# Redesigning a nanobody against a YugN-like protein

The target is a YugN-like family protein from Priestia.

Target sequence: MKFEYAKFDSLKVDLDLLDEIMHQFGLVRAGQWDYERVTYDRKFEFQRDTFYLRVQGHAISGDVGGRHAVIHLMTPLLGKHYYPHGVEYGDGEYFPPSLVEQCEKILTQIKSQLETVQL

Starting nanobody, numbered sequentially rather than by an antibody scheme: QVQLVESGGALVQPGGSLRLSCAASGFTSGIREMRWYRQAPGKEREWVAGILSRSGRTSYEDSVEGRFTISRDDARNTVYLQMNSLKPEDTAVYYCAAVVLRSGEPAEQYWGQGTQVTVSS

Backbone model:
Amino acid sequence: MKFEYAKFDSLKVDLDLLDEIMHQFGLVRAGQWDYERVTYDRKFEFQRDTFYLRVQGHAISGDVGGRHAVIHLMTPLLGKHYYPHGVEYGDGEYFPPSLVEQCEKILTQIKSQLETVQL
Amino acid sequence: QVQLVESGGALVQPGGSLRLSCAASGFTSGIREMRWYRQAPGKEREWVAGILSRSGRTSYEDSVEGRFTISRDDARNTVYLQMNSLKPEDTAVYYCAAVVLRSGEPAEQYWGQGTQVTVSS
């Protein structure tokens, strides 16, 4: 699912600051296959299911390999892990309402920090 | 108490150069970035340039890249903005800002009072 109400797509943040803030909220940087994109994931275990809160962004100045890029954030996602095939972030997936509420609270706190430090 | 004080704003002709200074005082070890912003009359404040405290890496808004240079002198706790090839569109109040992050505390951004730069033909 997408958290379009979160309005993350207006934010431009230095990669160093973004990494620090996302780490404070338990989102870890996923492996990089693209020098112009970053991905942060937080894992949730809920009733035998695994879910990921995902925040992504793309470099608009510098590159991600240099770790000093300016990142334009994208709309956050929540996905369900389907063993063994991977994570599905698409529309139409069922997500527990309490998990969605928890993710919305986390994203609100992240956005407050990012708004303070955005460019 | 923390303080940022800008200086060096002036009236210059198009094509001219100017150096702005921002003296920082009262800050502890929390500064992660020093920035320059500008605000033209009737417009929103816009980011111009930044320098990261840990690495010293610089970044620039597209319209000033190649013309402006941000730098710092750690011994004087001062950040500079060297502005070359000035255009009338660069006319604005220029603000220095400090971004502060500390573990377990809310992020903060502190501002100076601004210095006026006028580029007039």

All structures and effects described here are computational predictions, and none has been checked by experiment.

## 1. R57T+E108P

The calculation strongly disfavors R57T+E108P, so the starting design stays. In that design, the binder's Arg57 in CDR2 rests against target His68, while Glu108 in CDR3 only grazes target Thr116. The mutant cannot be placed reliably on the target, so its contacts are unknown. Threonine may be too short to reach the histidine, or proline may distort CDR3.

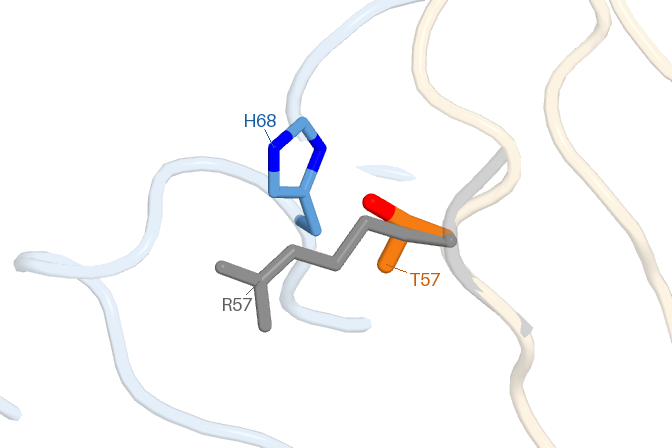
R57T overlaid on the earlier design's pose near target His68, with the old side chain in gray, the new one in orange and the target in blue. Dashes in these pictures mark polar contacts in a single prediction; the text follows the consensus of the predictions, so the two can differ.

## 2. R32V+A107L

R32V+A107L is predicted to be highly deleterious and is dropped. The original Arg32 in CDR1 touches target Leu17 and forms a salt bridge with Glu20. The binder's Ala107 in CDR3 lies against target Thr116 and makes a backbone hydrogen bond to Gln113. No dependable binding mode emerges for the mutant. Valine cannot form the salt bridge and leucine may crowd a tight spot, but their effects cannot be separated.

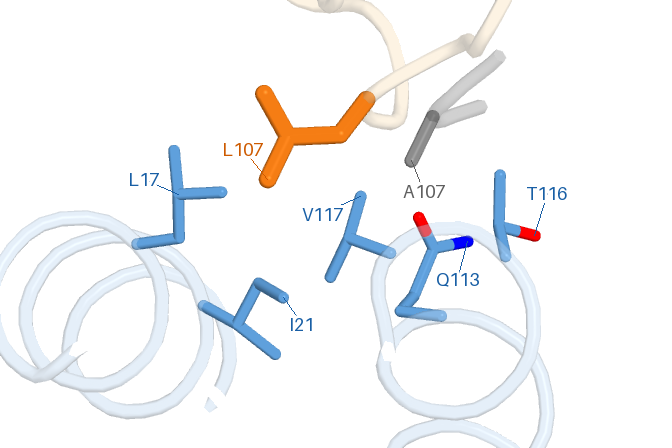
A107L with target Leu17, Ile21, Gln113, Thr116 and Val117.

## 3. R32D+P106L

R32D+P106L is predicted to be neutral and is not kept. The binder's Asp32 trades the salt bridge for a like charge near target Glu20. In CDR3, Leu106 meets target Ser112 and Gln113, where proline only brushed Gln113. Other contacts appear too, including a salt bridge from binder Arg57 to target Asp16. These gains may offset the loss, and Arg32 appears replaceable in this setting.

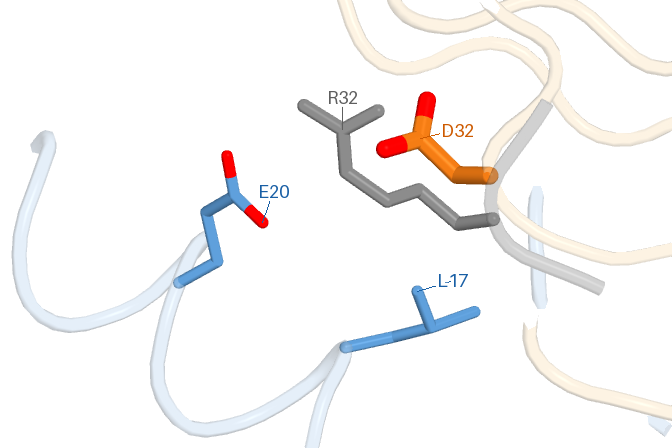
R32D beside target Leu17 and Glu20.

## 4. R35P+E108D

The R35P+E108D mutant is expected to be a much weaker binder and is discarded. Arg35 in CDR1 normally forms a salt bridge with target Asp14, hydrogen-bonds to the backbone of Val117 and Gln118, and leans on Leu119. Proline cannot supply those polar interactions and may strain the fold. That seems a likelier cause than shortening the binder's peripheral Glu108, although the mutant has no reliable placement to inspect.

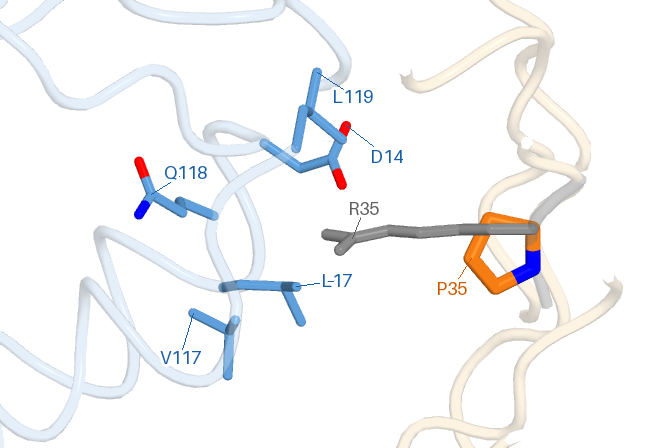
R35P overlaid on the earlier pose, with target Asp14, Leu17, Val117, Gln118 and Leu119.

## 5. L52F+G104Y

The calculation is indifferent to L52F+G104Y, and neither substitution is adopted. In CDR2, Leu52 contacts target Asp16 and His68, whereas Phe52 lies across Asp14, Asp16 and Leu17. Meanwhile, the binder's Arg35 loses its packing against target Leu119. CDR3 position 104 makes no lasting contact as glycine or tyrosine. The extra bulk seems to rearrange contacts without improving the fit.

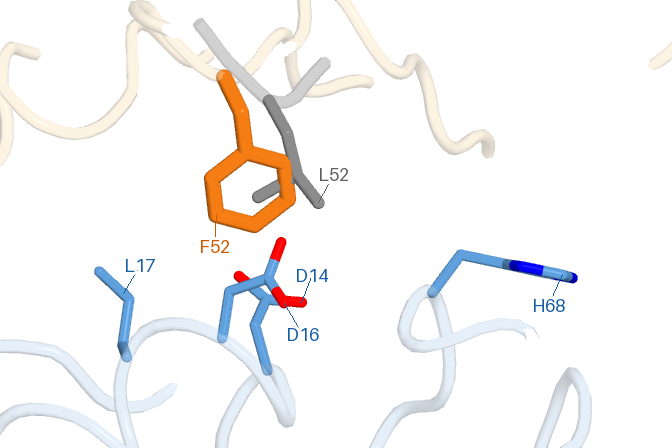
L52F among target Asp14, Asp16, Leu17 and His68.

## 6. S55D+L101D

S55D+L101D is strongly disfavored by the calculation and is set aside. Ser55 in CDR2 hardly reaches target His68, but Leu101 in CDR3 sits against target Leu17 and Glu20. The mutant yields no trustworthy complex. Plausibly, it suffers from losing a nonpolar contact while bringing two negative charges toward an already acidic surface.

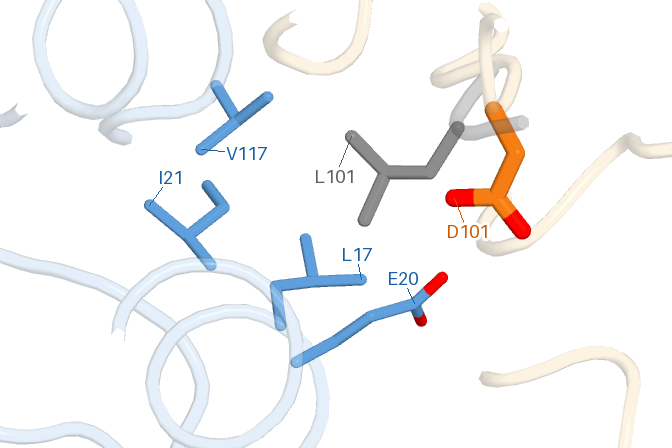
L101D overlaid on the earlier pose, with target Leu17, Glu20, Ile21 and Val117.

## 7. R35A+P106Y

Much weaker binding is expected from R35A+P106Y, so the starting design remains the best so far. Alanine cannot reproduce Arg35's links to target Asp14 and Val117 through Leu119, while tyrosine replaces a proline that only skims target Gln113. The mutant's orientation is unresolved. Since binder position 106 accepted leucine earlier, losing Arg35 is the likelier cause, though it is not tested alone.

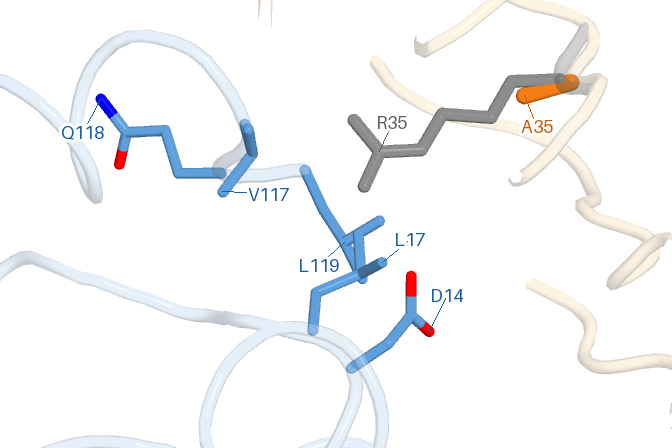
R35A overlaid on the earlier pose, with target Asp14, Leu17, Val117, Gln118 and Leu119.

## 8. L101K+E105Q

L101K+E105Q is predicted to be deleterious and is not retained. The binder's Lys101 stays against target Glu20 and adds a hydrogen bond to Gln24, but gives up Leu17. CDR3 position 105 remains marginal to target Gln113. Elsewhere, some contacts appear, while binder Ala107 loses its fit against target Thr116. The new hydrogen bond may be poor compensation for leucine's nonpolar surface.

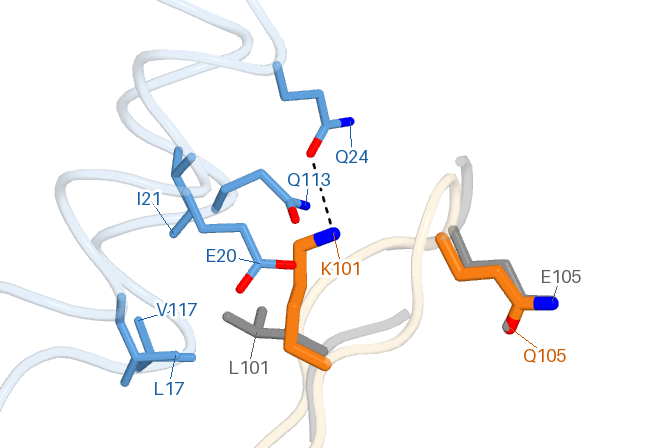
L101K+E105Q with target Leu17, Glu20, Ile21, Gln24, Gln113 and Val117.

## 9. E108A+Q109R

E108A+Q109R is favored by the calculation and becomes the best design so far. In CDR3, Gln109 only brushed target Thr116 and Gln118, but Arg109 hydrogen-bonds to the backbone of both. Position 108 still just grazes Thr116. Arginine's reach and hydrogen-bond donors suit the backbone carbonyls at the end of a target helix, making it the likely contributor, although both substitutions go forward together.

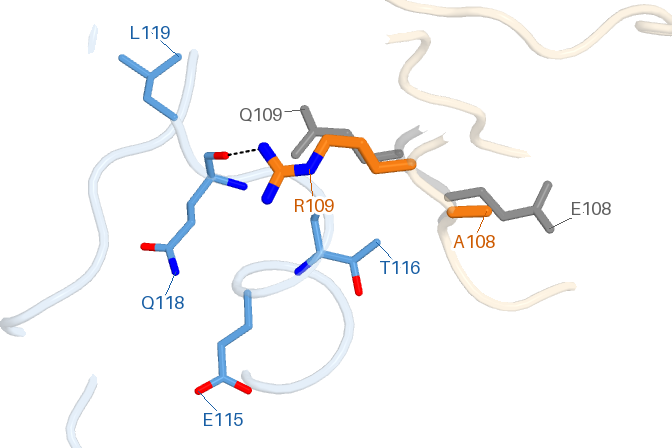
E108A+Q109R beside target Glu115, Thr116, Gln118 and Leu119.

## 10. P106R+R109Y

Against the best design so far, P106R+R109Y is predicted to be severely deleterious, and it is dropped. No credible arrangement of the complex emerges. Tyrosine probably cannot match Arg109's hydrogen bonds to the backbone of target Thr116 and Gln118. Replacing the binder's Pro106, which makes little contact itself, could also change the shape of CDR3.

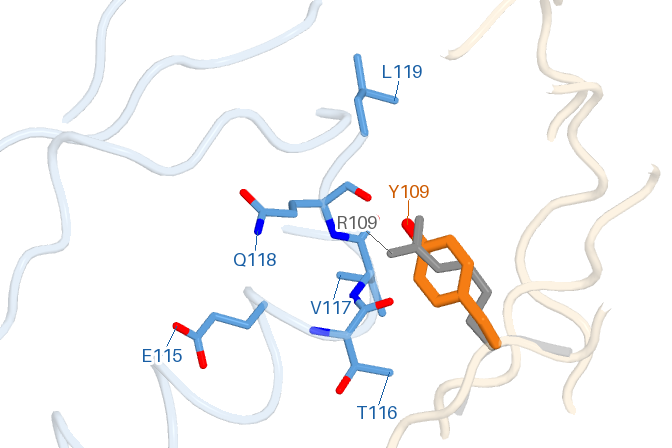
R109Y overlaid on the earlier pose, with target Glu115 through Leu119.

## 11. L101I+R109Q

The L101I+R109Q mutant is expected to be a weaker binder and is not kept. Its Ile101 touches target Glu20 and Ile21, just as Leu101 does in the best design so far. Gln109, however, returns to glancing contact with target Thr116 and Gln118. The lost backbone hydrogen bonds are the most apparent explanation, though a cost from isoleucine's different shape is possible.

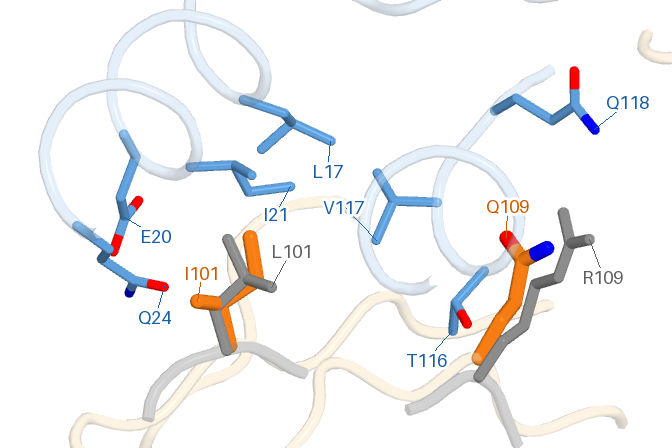
L101I+R109Q with target residues including Glu20, Ile21, Thr116 and Gln118.

## 12. P106H

P106H is predicted to be neutral, so proline stays. The binder's His106 hydrogen-bonds to target Ser112 and settles against Gln113, which proline scarcely reached. These added contacts do not explain the unchanged result. One possibility is that a polar contact here merely replaces similar interactions with water.

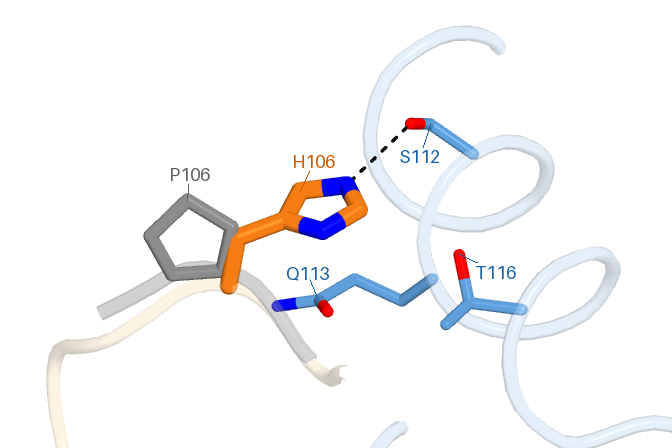
P106H near target Ser112, Gln113 and Thr116.

## 13. R57Y

R57Y is predicted to be beneficial and joins the best design so far. Where the binder's Arg57 contacted only target His68, Tyr57 lies against both Arg67 and His68. As the sole substitution, it accounts for the gain. The ring probably offers this target loop a broader surface, and it removes a positive charge from the vicinity of Arg67.

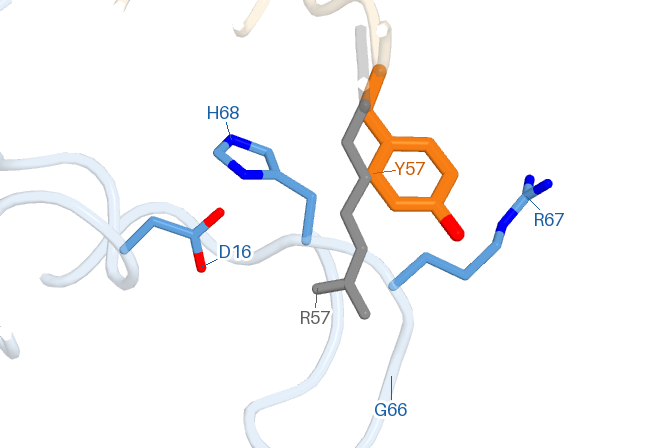
R57Y with target Asp16, Gly66, Arg67 and His68.

## 14. E33S+Y57R

No appreciable change is predicted for E33S+Y57R, which is not adopted. In CDR1, Glu33 held a negative charge close to target Asp14, whereas Ser33 has no persistent contact. Restoring the binder's Arg57 keeps target His68 but loses Arg67. Because that reversal undoes a beneficial substitution, the tie suggests that removing the repulsion at position 33 compensates.

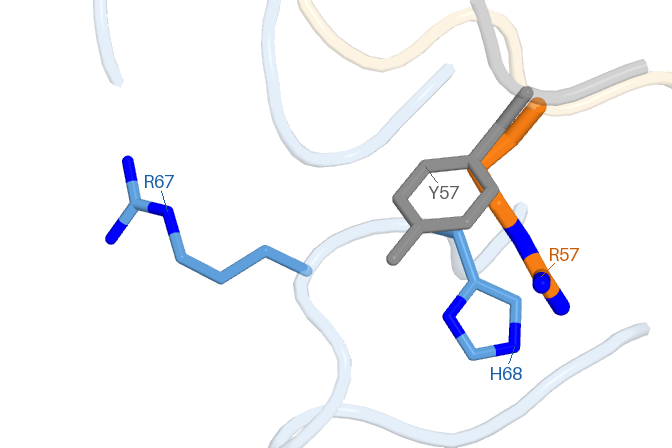
Y57R beside target Arg67 and His68.

## 15. S59Q

The calculation neither favors nor disfavors S59Q, and serine remains. Ser59 in CDR2 lightly touches target His68, while the longer glutamine skims Asp14, Ser61, Ala69 and Val70 without engaging any firmly. The binder's Tyr57 also loses contact with target Arg67. Extra reach appears to bring little without a close fit.

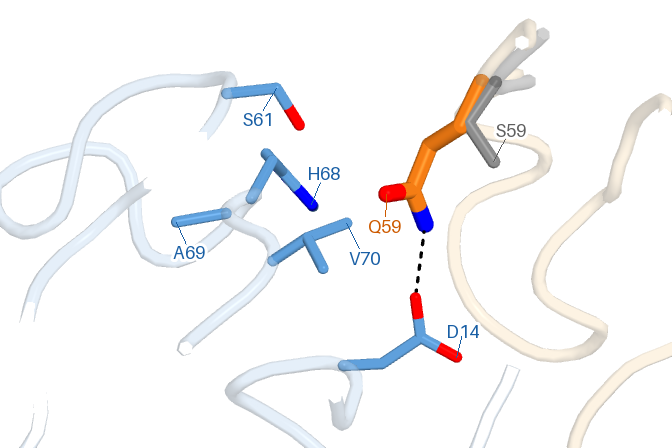
S59Q among target Asp14, Ser61, His68, Ala69 and Val70.

## 16. E33G+V99I

E33G+V99I is expected to give a stronger binder, and both substitutions are carried forward. Gly33 makes no stable contact but removes the like charge near target Asp14. In CDR3, Ile99 meets target Val117 as valine did, perhaps filling the space better. Binder Arg109 gains a hydrogen bond to the backbone of target Glu115, while Tyr57 loses target Arg67. Charge relief fits mutant 14, but neither substitution is isolated.

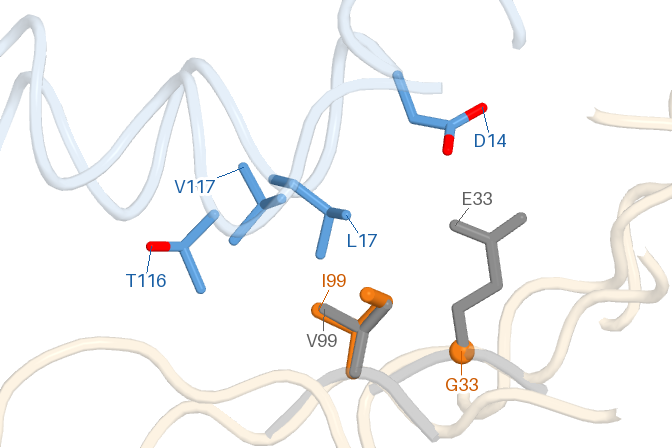
E33G+V99I with target Asp14, Leu17, Thr116 and Val117.

## 17. R32N+L101H

R32N+L101H is heavily disfavored by the calculation and is discarded. The binder's Asn32 keeps target Leu17 but loses the salt bridge to Glu20. His101 retains leucine's contact with target Glu20, adds Ile21, and hydrogen-bonds to Glu20 and Gln24. The lost bridge may matter, yet mutant 3 tolerated its absence, so the cost of placing a polar ring at position 101 is also a suspect.

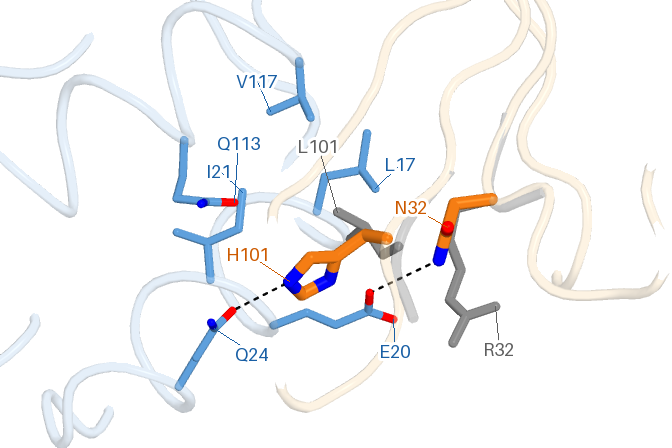
R32N+L101H with target residues including Leu17, Glu20, Ile21 and Gln24.

## 18. S59G

S59G comes out neutral in the prediction and is left behind. In the best design so far, Ser59 only grazes target Asp14. Glycine makes no sustained contact, while binder Leu52 picks up target His68. Together with S59Q, this suggests that the side chain at position 59 contributes little.

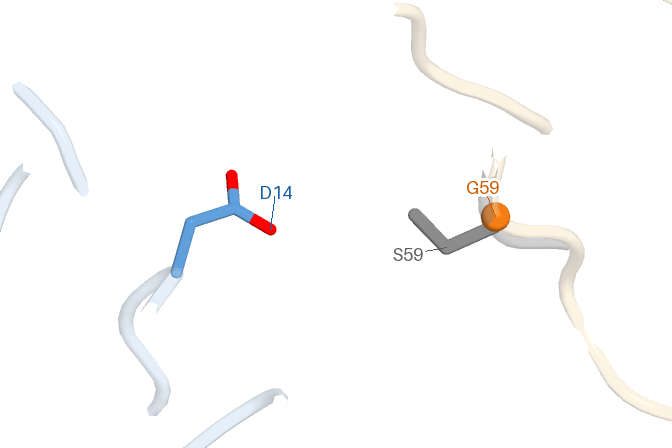
S59G near target Asp14.

## 19. R109D

R109D is predicted to be strongly deleterious, so arginine stays. The binder's Arg109 hydrogen-bonds to the backbone of target Glu115, Thr116 and Gln118, whereas Asp109 merely brushes Thr116. Framework Tyr37 also loses its contact with target Leu119. This single substitution confirms the position's importance in the model, probably because a short, negative side chain cannot donate hydrogen bonds to those carbonyls.

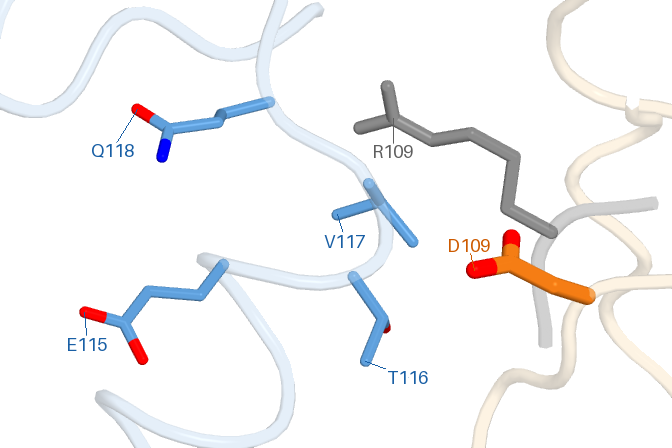
R109D beside target Glu115, Thr116, Val117 and Gln118.

## The resulting design

The overall best design is mutant 16, which carries E33G+R57Y+V99I+E108A+Q109R relative to the start. It is expected to be a much stronger binder than the starting nanobody, and its interface is predicted with confidence.

Final sequence: QVQLVESGGALVQPGGSLRLSCAASGFTSGIRGMRWYRQAPGKEREWVAGILSRSGYTSYEDSVEGRFTISRDDARNTVYLQMNSLKPEDTAVYYCAAIVLRSGEPAARYWGQGTQVTVSS

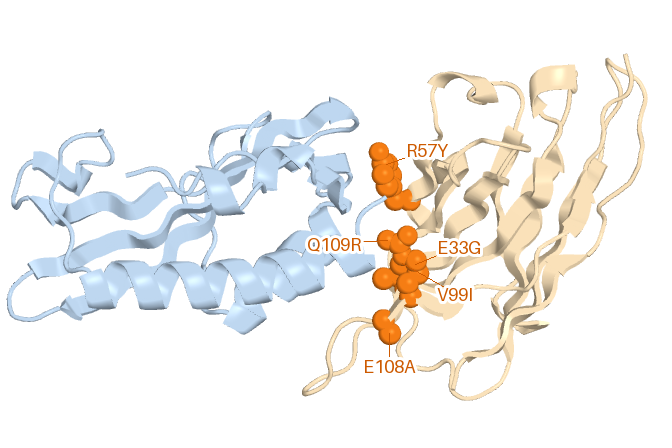
The final complex, with the target in pale blue, the binder in pale orange and the side chains that differ from the start as orange spheres.

## What this target wants from a binder

The predictions favor long hydrogen-bond donors facing the end of the target chain. The binder's Arg109 engages the backbone of target Glu115, Thr116 and Gln118. Its Arg35 reaches the backbone of target Val117 and Gln118 and pairs with Asp14. Every mutant that removes either arginine is disfavored, though only Arg109 is tested alone.

Around these, the calculation favors nonpolar and aromatic side chains. Tyrosine at binder position 57 covers target His68, Ile99 meets target Val117, and Leu101 lies along target Glu20. The small Ala107 fits against target Thr116. Framework Tyr37 and Trp47, which are never varied, contact target Leu119.

Charge also appears to matter. The binder's Arg32 and Arg54 both form salt bridges with target Glu20 in the final model, although one mutant loses Arg32 without a net penalty. A small, uncharged residue at binder position 33 seems preferable near target Asp14.

The predictions argue against aspartate at binder position 109 and, on the evidence of paired substitutions, against charged or polar residues at 101. They also give little reason to chase extra contacts at positions 59 and 106, where touching more of the target brings no predicted gain.